Biochemist: The target is a SiaC family regulatory phosphoprotein domain-containing protein from Bacteroidota: MEVLKLKGTNVSPEVKFDHIAMTFDISGYSRPENVRDFYLPILKWLEQFVVELSTNRPSISKPIAFNFRLIYFNSSSAKFIFDMITHINAIHAIKFPVMVNWYYDEDDEELKEAGEELSEMADFSFSYYEVKKAK

The starting binder is a nanobody: DVQLVESGGGLVQAGGSLRLSCAASGFTFSDYWMYWGRQAPGKGREWVSDIGGLLLLKYYASSVKGRFTISRDNAKNTLYLQMNNLKPEDTALYYCVKDPDNPFDKEGDVWGQGTQVTVSS

Computed backbone of the complex, before any changes:
């Protein structure tokens, strides 16, 4: 499998999932016109990563951390973000330590609550980080 | 070699049901996302439904959502499409498709030969 690298746009997130460096970041806005075409390859990549972890059983020195730095996402994106969390939870289920770091702008209680709601579907806890912004 | 053999097509009246099957061989079936595509006469290929290999997540085109159900039996290397409430616009050659090893390689898909579905009004 290859490192996943997608350039962000005004309507779709930047995605950098590097399974070699063990760094996993998704950031920006999510309201793509064809939400399936954007997210399905990412889900397939995550499934391949779960299979590789299960097969190779690499020794890792720290938890596999997924950083969610989304500013906004619409309801159609939310379904796919939930499915991303489901794949990350599969890493936990095969006994690798995993974490989700959920970033939200200060005063964006809806984004924080969205992260809290998504975490209810996982067998691990999210960590929440407030981002202070000068607007 | 990868082989995908579709079956279960036929002629059916509008409102009827059909169940398509796809026998897969030549690869580790459970490792791959699979999907159904279709091609109506004089039209391009259209995605219908996907199913994941590991978590069995399912996705549907808006035109078939609520009427079609994708499923798989990994022990039998078989992909299914249950089609209910068929409409004349569902008339097409239906293809079983294996996803590529690289999920971003759009040309790496492997397509079967298809099974014809014809819905009369």
């Amino acid at each position: 499998m290859e490192v996943l690298k997608l350039k962000g746009t005004n309507v779709s997130p930047e995605v950098k999932f590097d399974h070699i460096a063990m760094t996993f970041d998704i950031s920006g806005y999510s309201r793509p016109e064809n939400v399936r075409d954007f997210y399905l390859p990412i889900l397939k990549w995550l499934e391949q990563f779960v299979v590789e972890l299960s097969t190779n059983r690499p020794s890792i020195s720290k938890p596999i951390a997924f950083n969610f730095r989304l500013i906004y996402f619409n309801s159609s994106s939310a379904k796919f973000i939930f499915d991303m969390i489901t794949h990350i939870n599969a890493i936990h289920a095969i006994k690798f330590p995993v974490m989700v770091n959920w970033y939200y702008d200060e005063d964006d209680e809806e984004l924080k609550e969205a992260g809290e709601e998504l975490s209810e579907m996982a067998d691990f806890s999210f960590s929440y980080y407030e981002v202070k912004k000068a607007k | 070699d990868v082989q995908l053999v579709e079956s279960g097509g036929g002629l059916v009246q509008a409102g009827g049901s059909l169940r398509l099957s796809c026998a897969a061989s030549g690869f580790t079936f459970s490792d791959y996302w699979m999907y159904w595509g279709r091609q109506a006469p004089g039209k391009g290929r259209e995605w219908v439904s996907d199913i994941g290999g590991l978590l069995l997540l399912k996705y549907y085109a808006s035109s078939v959502k609520g009427r079609f159900t994708i499923s798989r039996d990994n022990a039998k290397n078989t992909l299914y499409l249950q089609m209910n409430n068929l409409k004349p616009e569902d008339t097409a050659l239906y293809y079983c498709v294996k996803d590529p090893d690289n999920p971003f390689d759009k040309e790496g898909d492997v397509w079967g030969q298809g099974t014809q579905v014809t819905v009369s009004s």

Both are numbered sequentially, without an antibody scheme. Where do they meet?

Structural biologist: On a mostly helical target surface, where nonpolar L40, P41, L43 and F80 lie among charged R36, K44, E47 and D83, with L4 and L6 contributed by strand. The nanobody uses all three CDR loops and its framework W47. Every structure and outcome here comes from computation, and none from measurement.

Biochemist: What do the binder mutations W33→F and G53→M do together?

Structural biologist: They are predicted to be strongly deleterious. Originally, W33 in CDR1 lies against target L40, L43, K44 and E47, and both it and the backbone of G53 in CDR2 hydrogen-bond to that glutamate. The variant cannot be placed reliably, so neither mutation can be singled out.

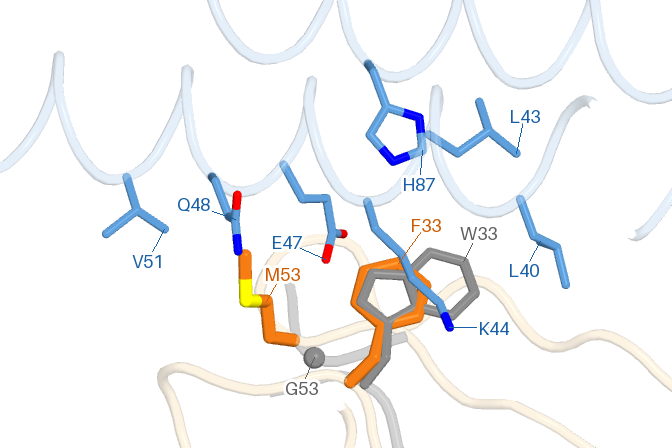
W33→F and G53→M near target L40, K44 and E47, with old side chains gray, new ones orange and target residues blue. Only one of the repeated predictions is pictured each time, with dashes for its possible hydrogen bonds; the discussion ignores those that don't recur across predictions.

Biochemist: And G52→L with D109→N?

Structural biologist: Also strongly deleterious in the prediction, with no dependable binding mode. In the starting binder, G52 in CDR2 only grazes target E47, and D109 in CDR3 has no lasting contact, so the contacts explain little.

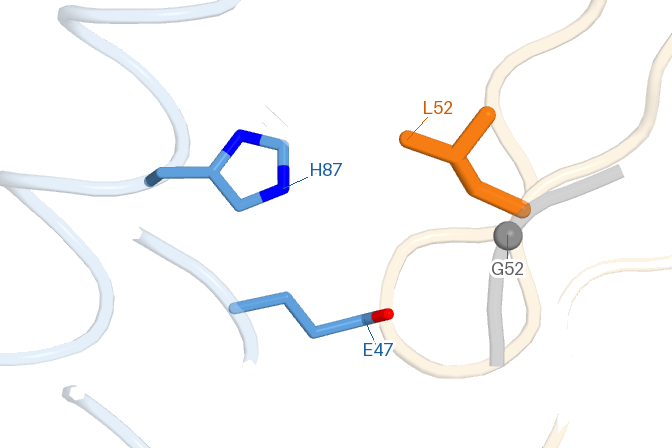
G52→L beside target E47 and H87.

Biochemist: What about G52→L alone?

Structural biologist: It too is predicted to be strongly deleterious, so leucine suffices to unsettle the starting design's pose. Glycine's faint contact with target E47 seems little to lose; perhaps this version of the binder cannot accommodate a larger residue.

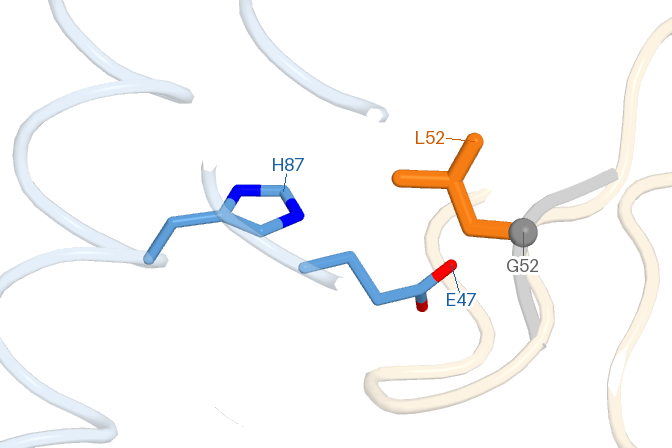
The single mutation G52→L, with target E47 and H87.

Biochemist: How does G53→M fare with K58→E?

Structural biologist: The pair is predicted to be beneficial and becomes the best design so far. Binder M53 keeps the backbone hydrogen bond to target E47 and adds packing against E47 and Q48. Binder position 58, previously without a steady partner, now brushes target K79, while binder Y59 gains packing against K79 and D83. Extra buried surface and better charge matching could both contribute.

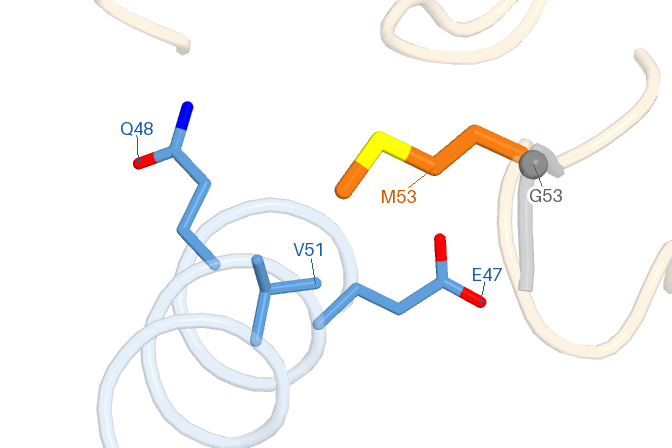
G53→M with target E47, Q48 and V51.

Biochemist: From there, what does Y59→A do?

Structural biologist: The prediction is strongly deleterious. This CDR2 tyrosine rests against target L40, L43, K79, F80 and D83 and hydrogen-bonds to D83. Alanine has neither ring nor hydroxyl, which probably explains why no reliable pose remains.

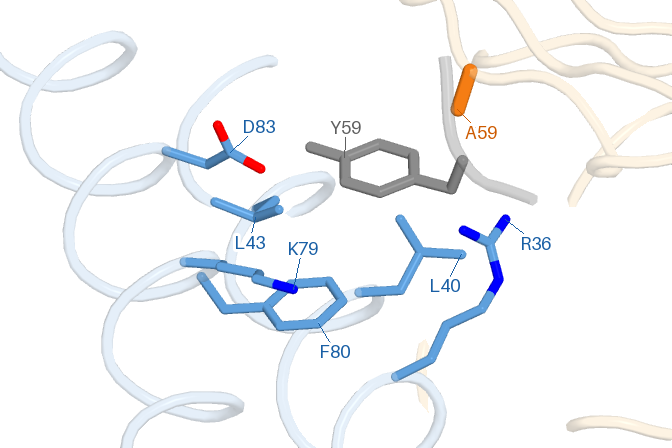
Y59→A among target L40, L43, F80 and D83.

Biochemist: And Y59→Q with F104→L?

Structural biologist: That variant is predicted to be strongly deleterious, and its placement is uncertain. It replaces two aromatic binder residues: the tyrosine, and F104 in CDR3, which covers target L4, L6, P41 and I42. Either ring's loss could be responsible.

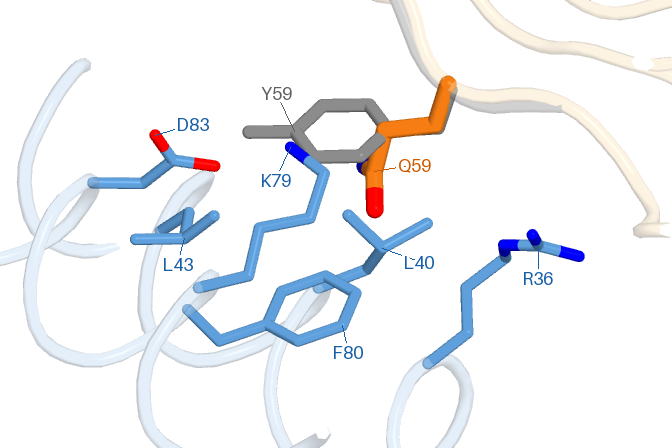
Y59→Q laid onto the earlier design's pose, near target L40, F80 and D83.

Biochemist: What happens with G52→L and P100→G?

Structural biologist: Together they are predicted to be beneficial, and both carry forward. Binder L52 now nestles against target K44 and E47. Binder D50 gains a salt bridge to target K44, while binder W33 trades packing on L40, L43 and E47 for Q48. Position 100 in CDR3 has no steady contact before or after. A more flexible loop might make room for the leucine, but binder M53 and E58 are also new since G52→L alone, so the glycine cannot take sole credit.

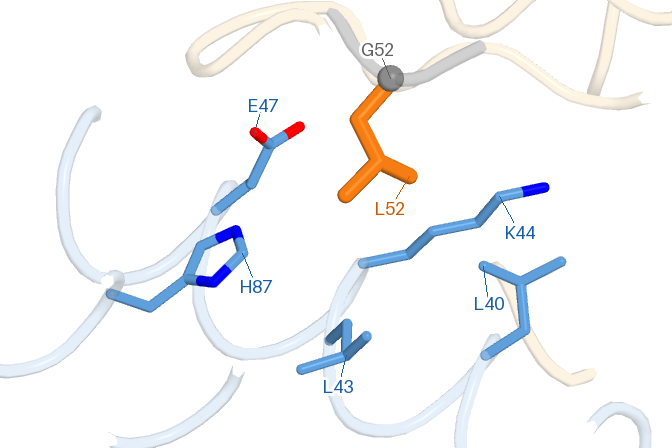
G52→L with target L40, L43, K44 and E47.

Biochemist: How about L57→T with Y59→L?

Structural biologist: These are predicted to be deleterious. Binder L57 leans on target D83, whereas threonine only skims D83 and H87. Leucine at binder position 59 still reaches target L40 and F80 but loses L43 and the D83 hydrogen bond, suggesting that it only partly replaces tyrosine. Among other shifts, binder D50 switches its salt bridge from target K44 to R36.

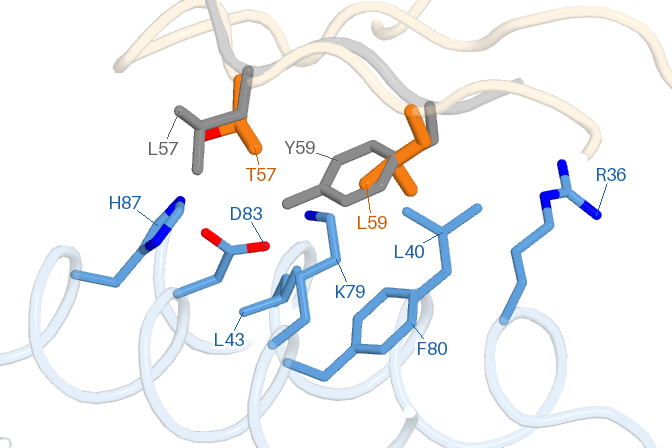
L57→T and Y59→L near target L40, F80, D83 and H87.

Biochemist: And D50→Y with L57→Q?

Structural biologist: A strongly deleterious effect is predicted, with no trustworthy pose. D50 in CDR2 touches target L40 and pairs with K44, and tyrosine cannot form that salt bridge. Glutamine may also disturb the packing of binder position 57 against target D83.

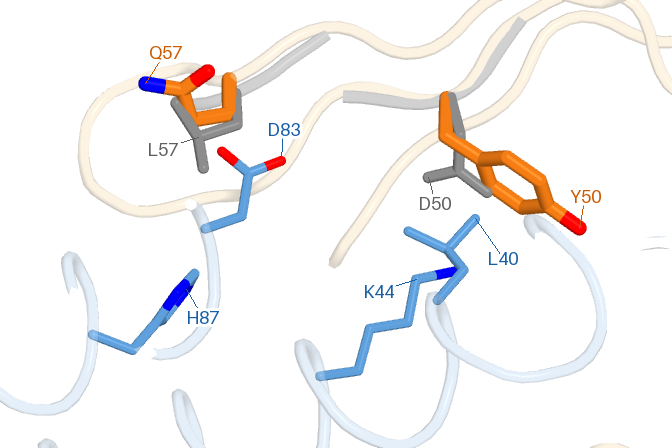
D50→Y and L57→Q overlaid on the earlier design's pose, with target L40, K44, D83 and H87.

Biochemist: What does D50→W do by itself?

Structural biologist: It is predicted to be strongly deleterious, again leaving the complex unresolved. A bulky neutral ring replaces a small acid facing target K44, so lost charge, crowding or both may be the cause.

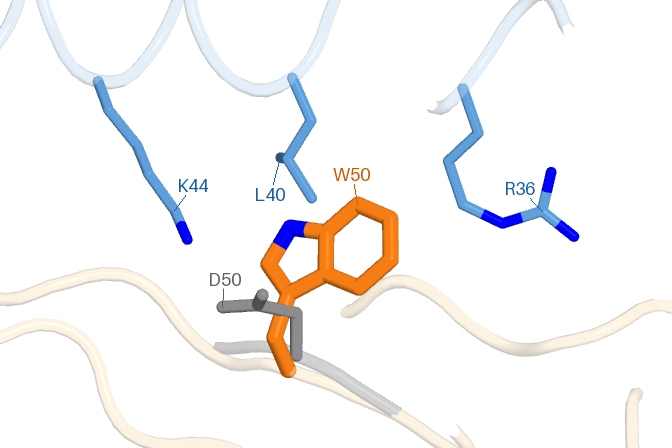
D50→W superimposed on the earlier design's pose, beside target R36, L40 and K44.

Biochemist: What about Y59→I with P103→D?

Structural biologist: The prediction is strongly deleterious, and the binder finds no convincing position. Besides removing the tyrosine's hydrogen bond to target D83, the variant replaces a CDR3 proline that sits against target P41, K44 and W45. Aspartate may be costly to bury there, though the two effects cannot be separated.

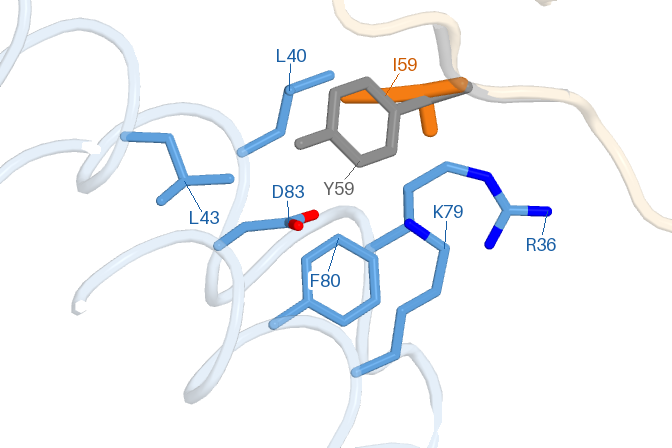
Y59→I placed on the earlier design's pose, among target L40, L43, F80 and D83.

Biochemist: And D101→P?

Structural biologist: That is predicted to be neutral, and the best design so far keeps its aspartate. Either residue at this CDR3 position hydrogen-bonds to target Q48 through its backbone, which may be why the swap matters little.

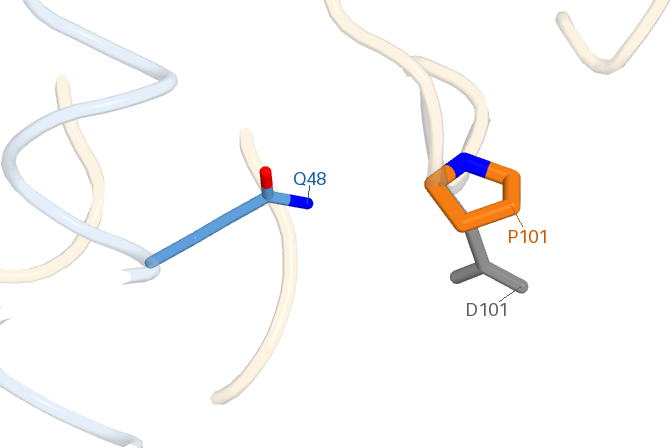
D101→P beside target Q48.

Biochemist: How do L55→K and F104→M fare?

Structural biologist: They are predicted to be strongly deleterious, with no reliable complex. L55 in CDR2 lies against target T86 and H87 and makes a backbone hydrogen bond to E47. Binder F104 spans target L4, L6, P41, I42 and W45. Charge at the first site or a flexible chain at the second could spoil the fit.

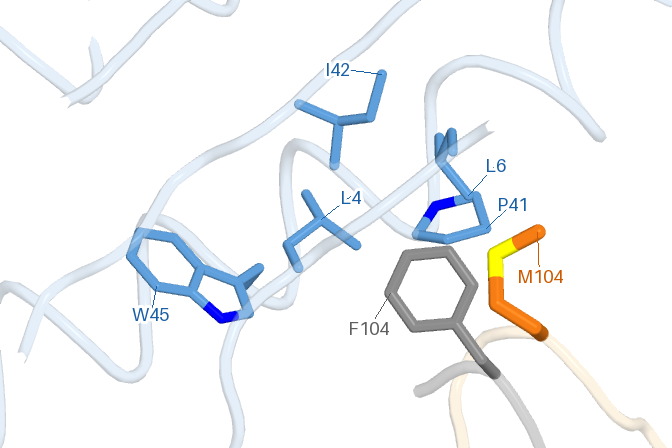
F104→M with target L4, L6, P41, I42 and W45.

Biochemist: And L52→H with L55→Y?

Structural biologist: Strongly deleterious as well, according to the prediction. One binder leucine meets target K44 and E47, the other T86 and H87. Rigid, more polar rings might fit those spaces poorly, but without a dependable pose that remains a guess.

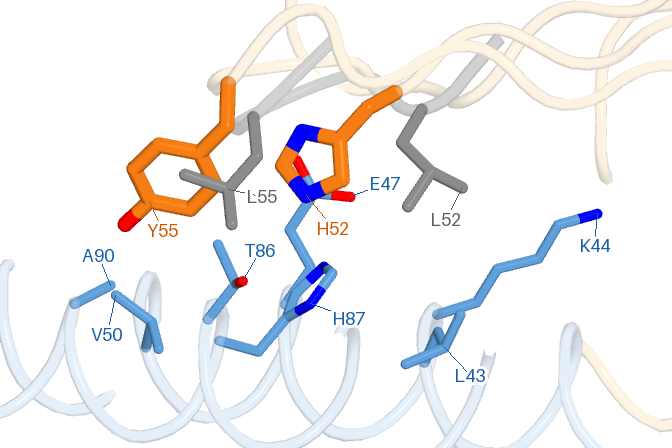
L52→H and L55→Y near target K44, E47, T86 and H87.

Biochemist: What does W33→F do on its own?

Structural biologist: It is predicted to be beneficial and joins the best design so far. Phenylalanine gives up tryptophan's hydrogen bond to target E47 but packs against that residue, keeping K44 and Q48. Binder M53 and P103 also pick up packing against target Q48. The smaller ring may suit the remodelled interface. Since F33 with M53 fares so poorly in the starting binder, the other mutations appear to matter.

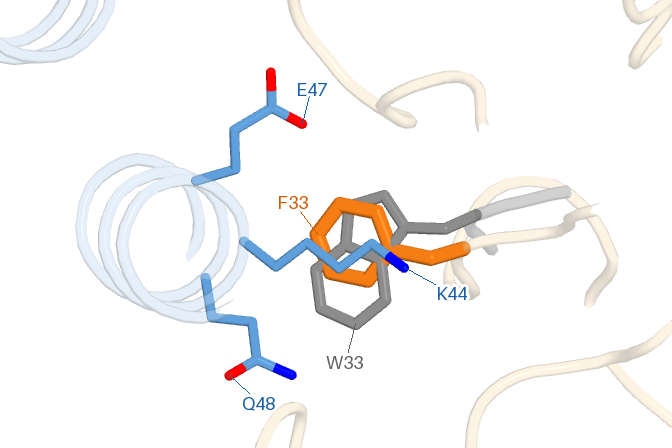
W33→F with target K44, E47 and Q48.

Biochemist: How about P103→L with F104→L?

Structural biologist: The pair is predicted to be strongly deleterious. Binder position 103 keeps target K44 but loses P41 and Q48, and the broad contact of binder position 104 shrinks to target L6 alone. Binder D101 also loses its backbone hydrogen bond to target Q48. Shape apparently matters here beyond hydrophobicity.

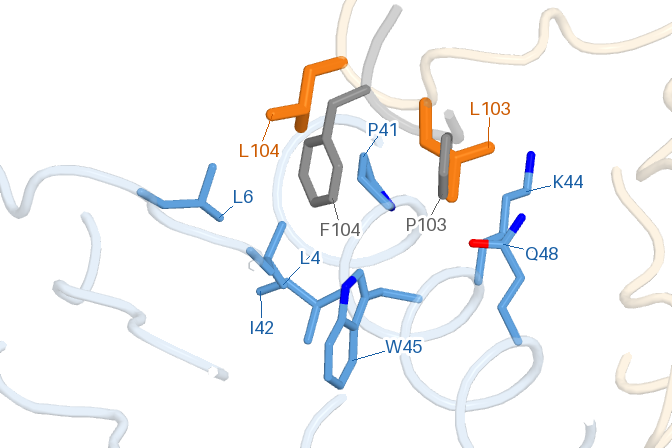
P103→L and F104→L among target L4, L6, P41, K44 and Q48.

Biochemist: Which design is best overall?

Structural biologist: The one carrying W33→F, G52→L, G53→M, K58→E and P100→G. Together these are predicted to be strongly beneficial relative to the start, and the interface is modelled with confidence.

Its sequence is: DVQLVESGGGLVQAGGSLRLSCAASGFTFSDYFMYWGRQAPGKGREWVSDILMLLLLEYYASSVKGRFTISRDNAKNTLYLQMNNLKPEDTALYYCVKDGDNPFDKEGDVWGQGTQVTVSS

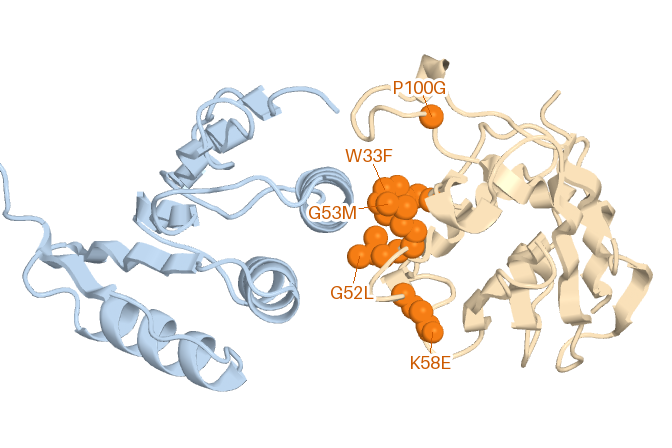
The whole final complex, with the target pale blue, the binder pale orange and side chains that differ from the start as orange spheres.

Biochemist: So what does this target want from a binder?

Structural biologist: The predictions favor nonpolar side chains at binder positions 33, 52 and 53, lying along target K44, E47 and Q48, whose carbon chains offer packing surface despite their polar tips. The binder's backbone at 53 to 55 hydrogen-bonds to target E47, and its acids D50 and D99 pair with target K44.

They also favor two aromatic anchors: binder Y59, covering target L40, L43 and F80 while hydrogen-bonding to D83, and binder F104, next to P103, on the target patch around L4, L6 and P41. Leucines at binder positions 55 and 57 are worth keeping, although they, like 103 and 104, change only in paired mutations.

The predictions argue against bulky aromatics at binder position 50, smaller replacements for either anchor, and assuming that a mutation at 33, 52 or 53 behaves alike in every background.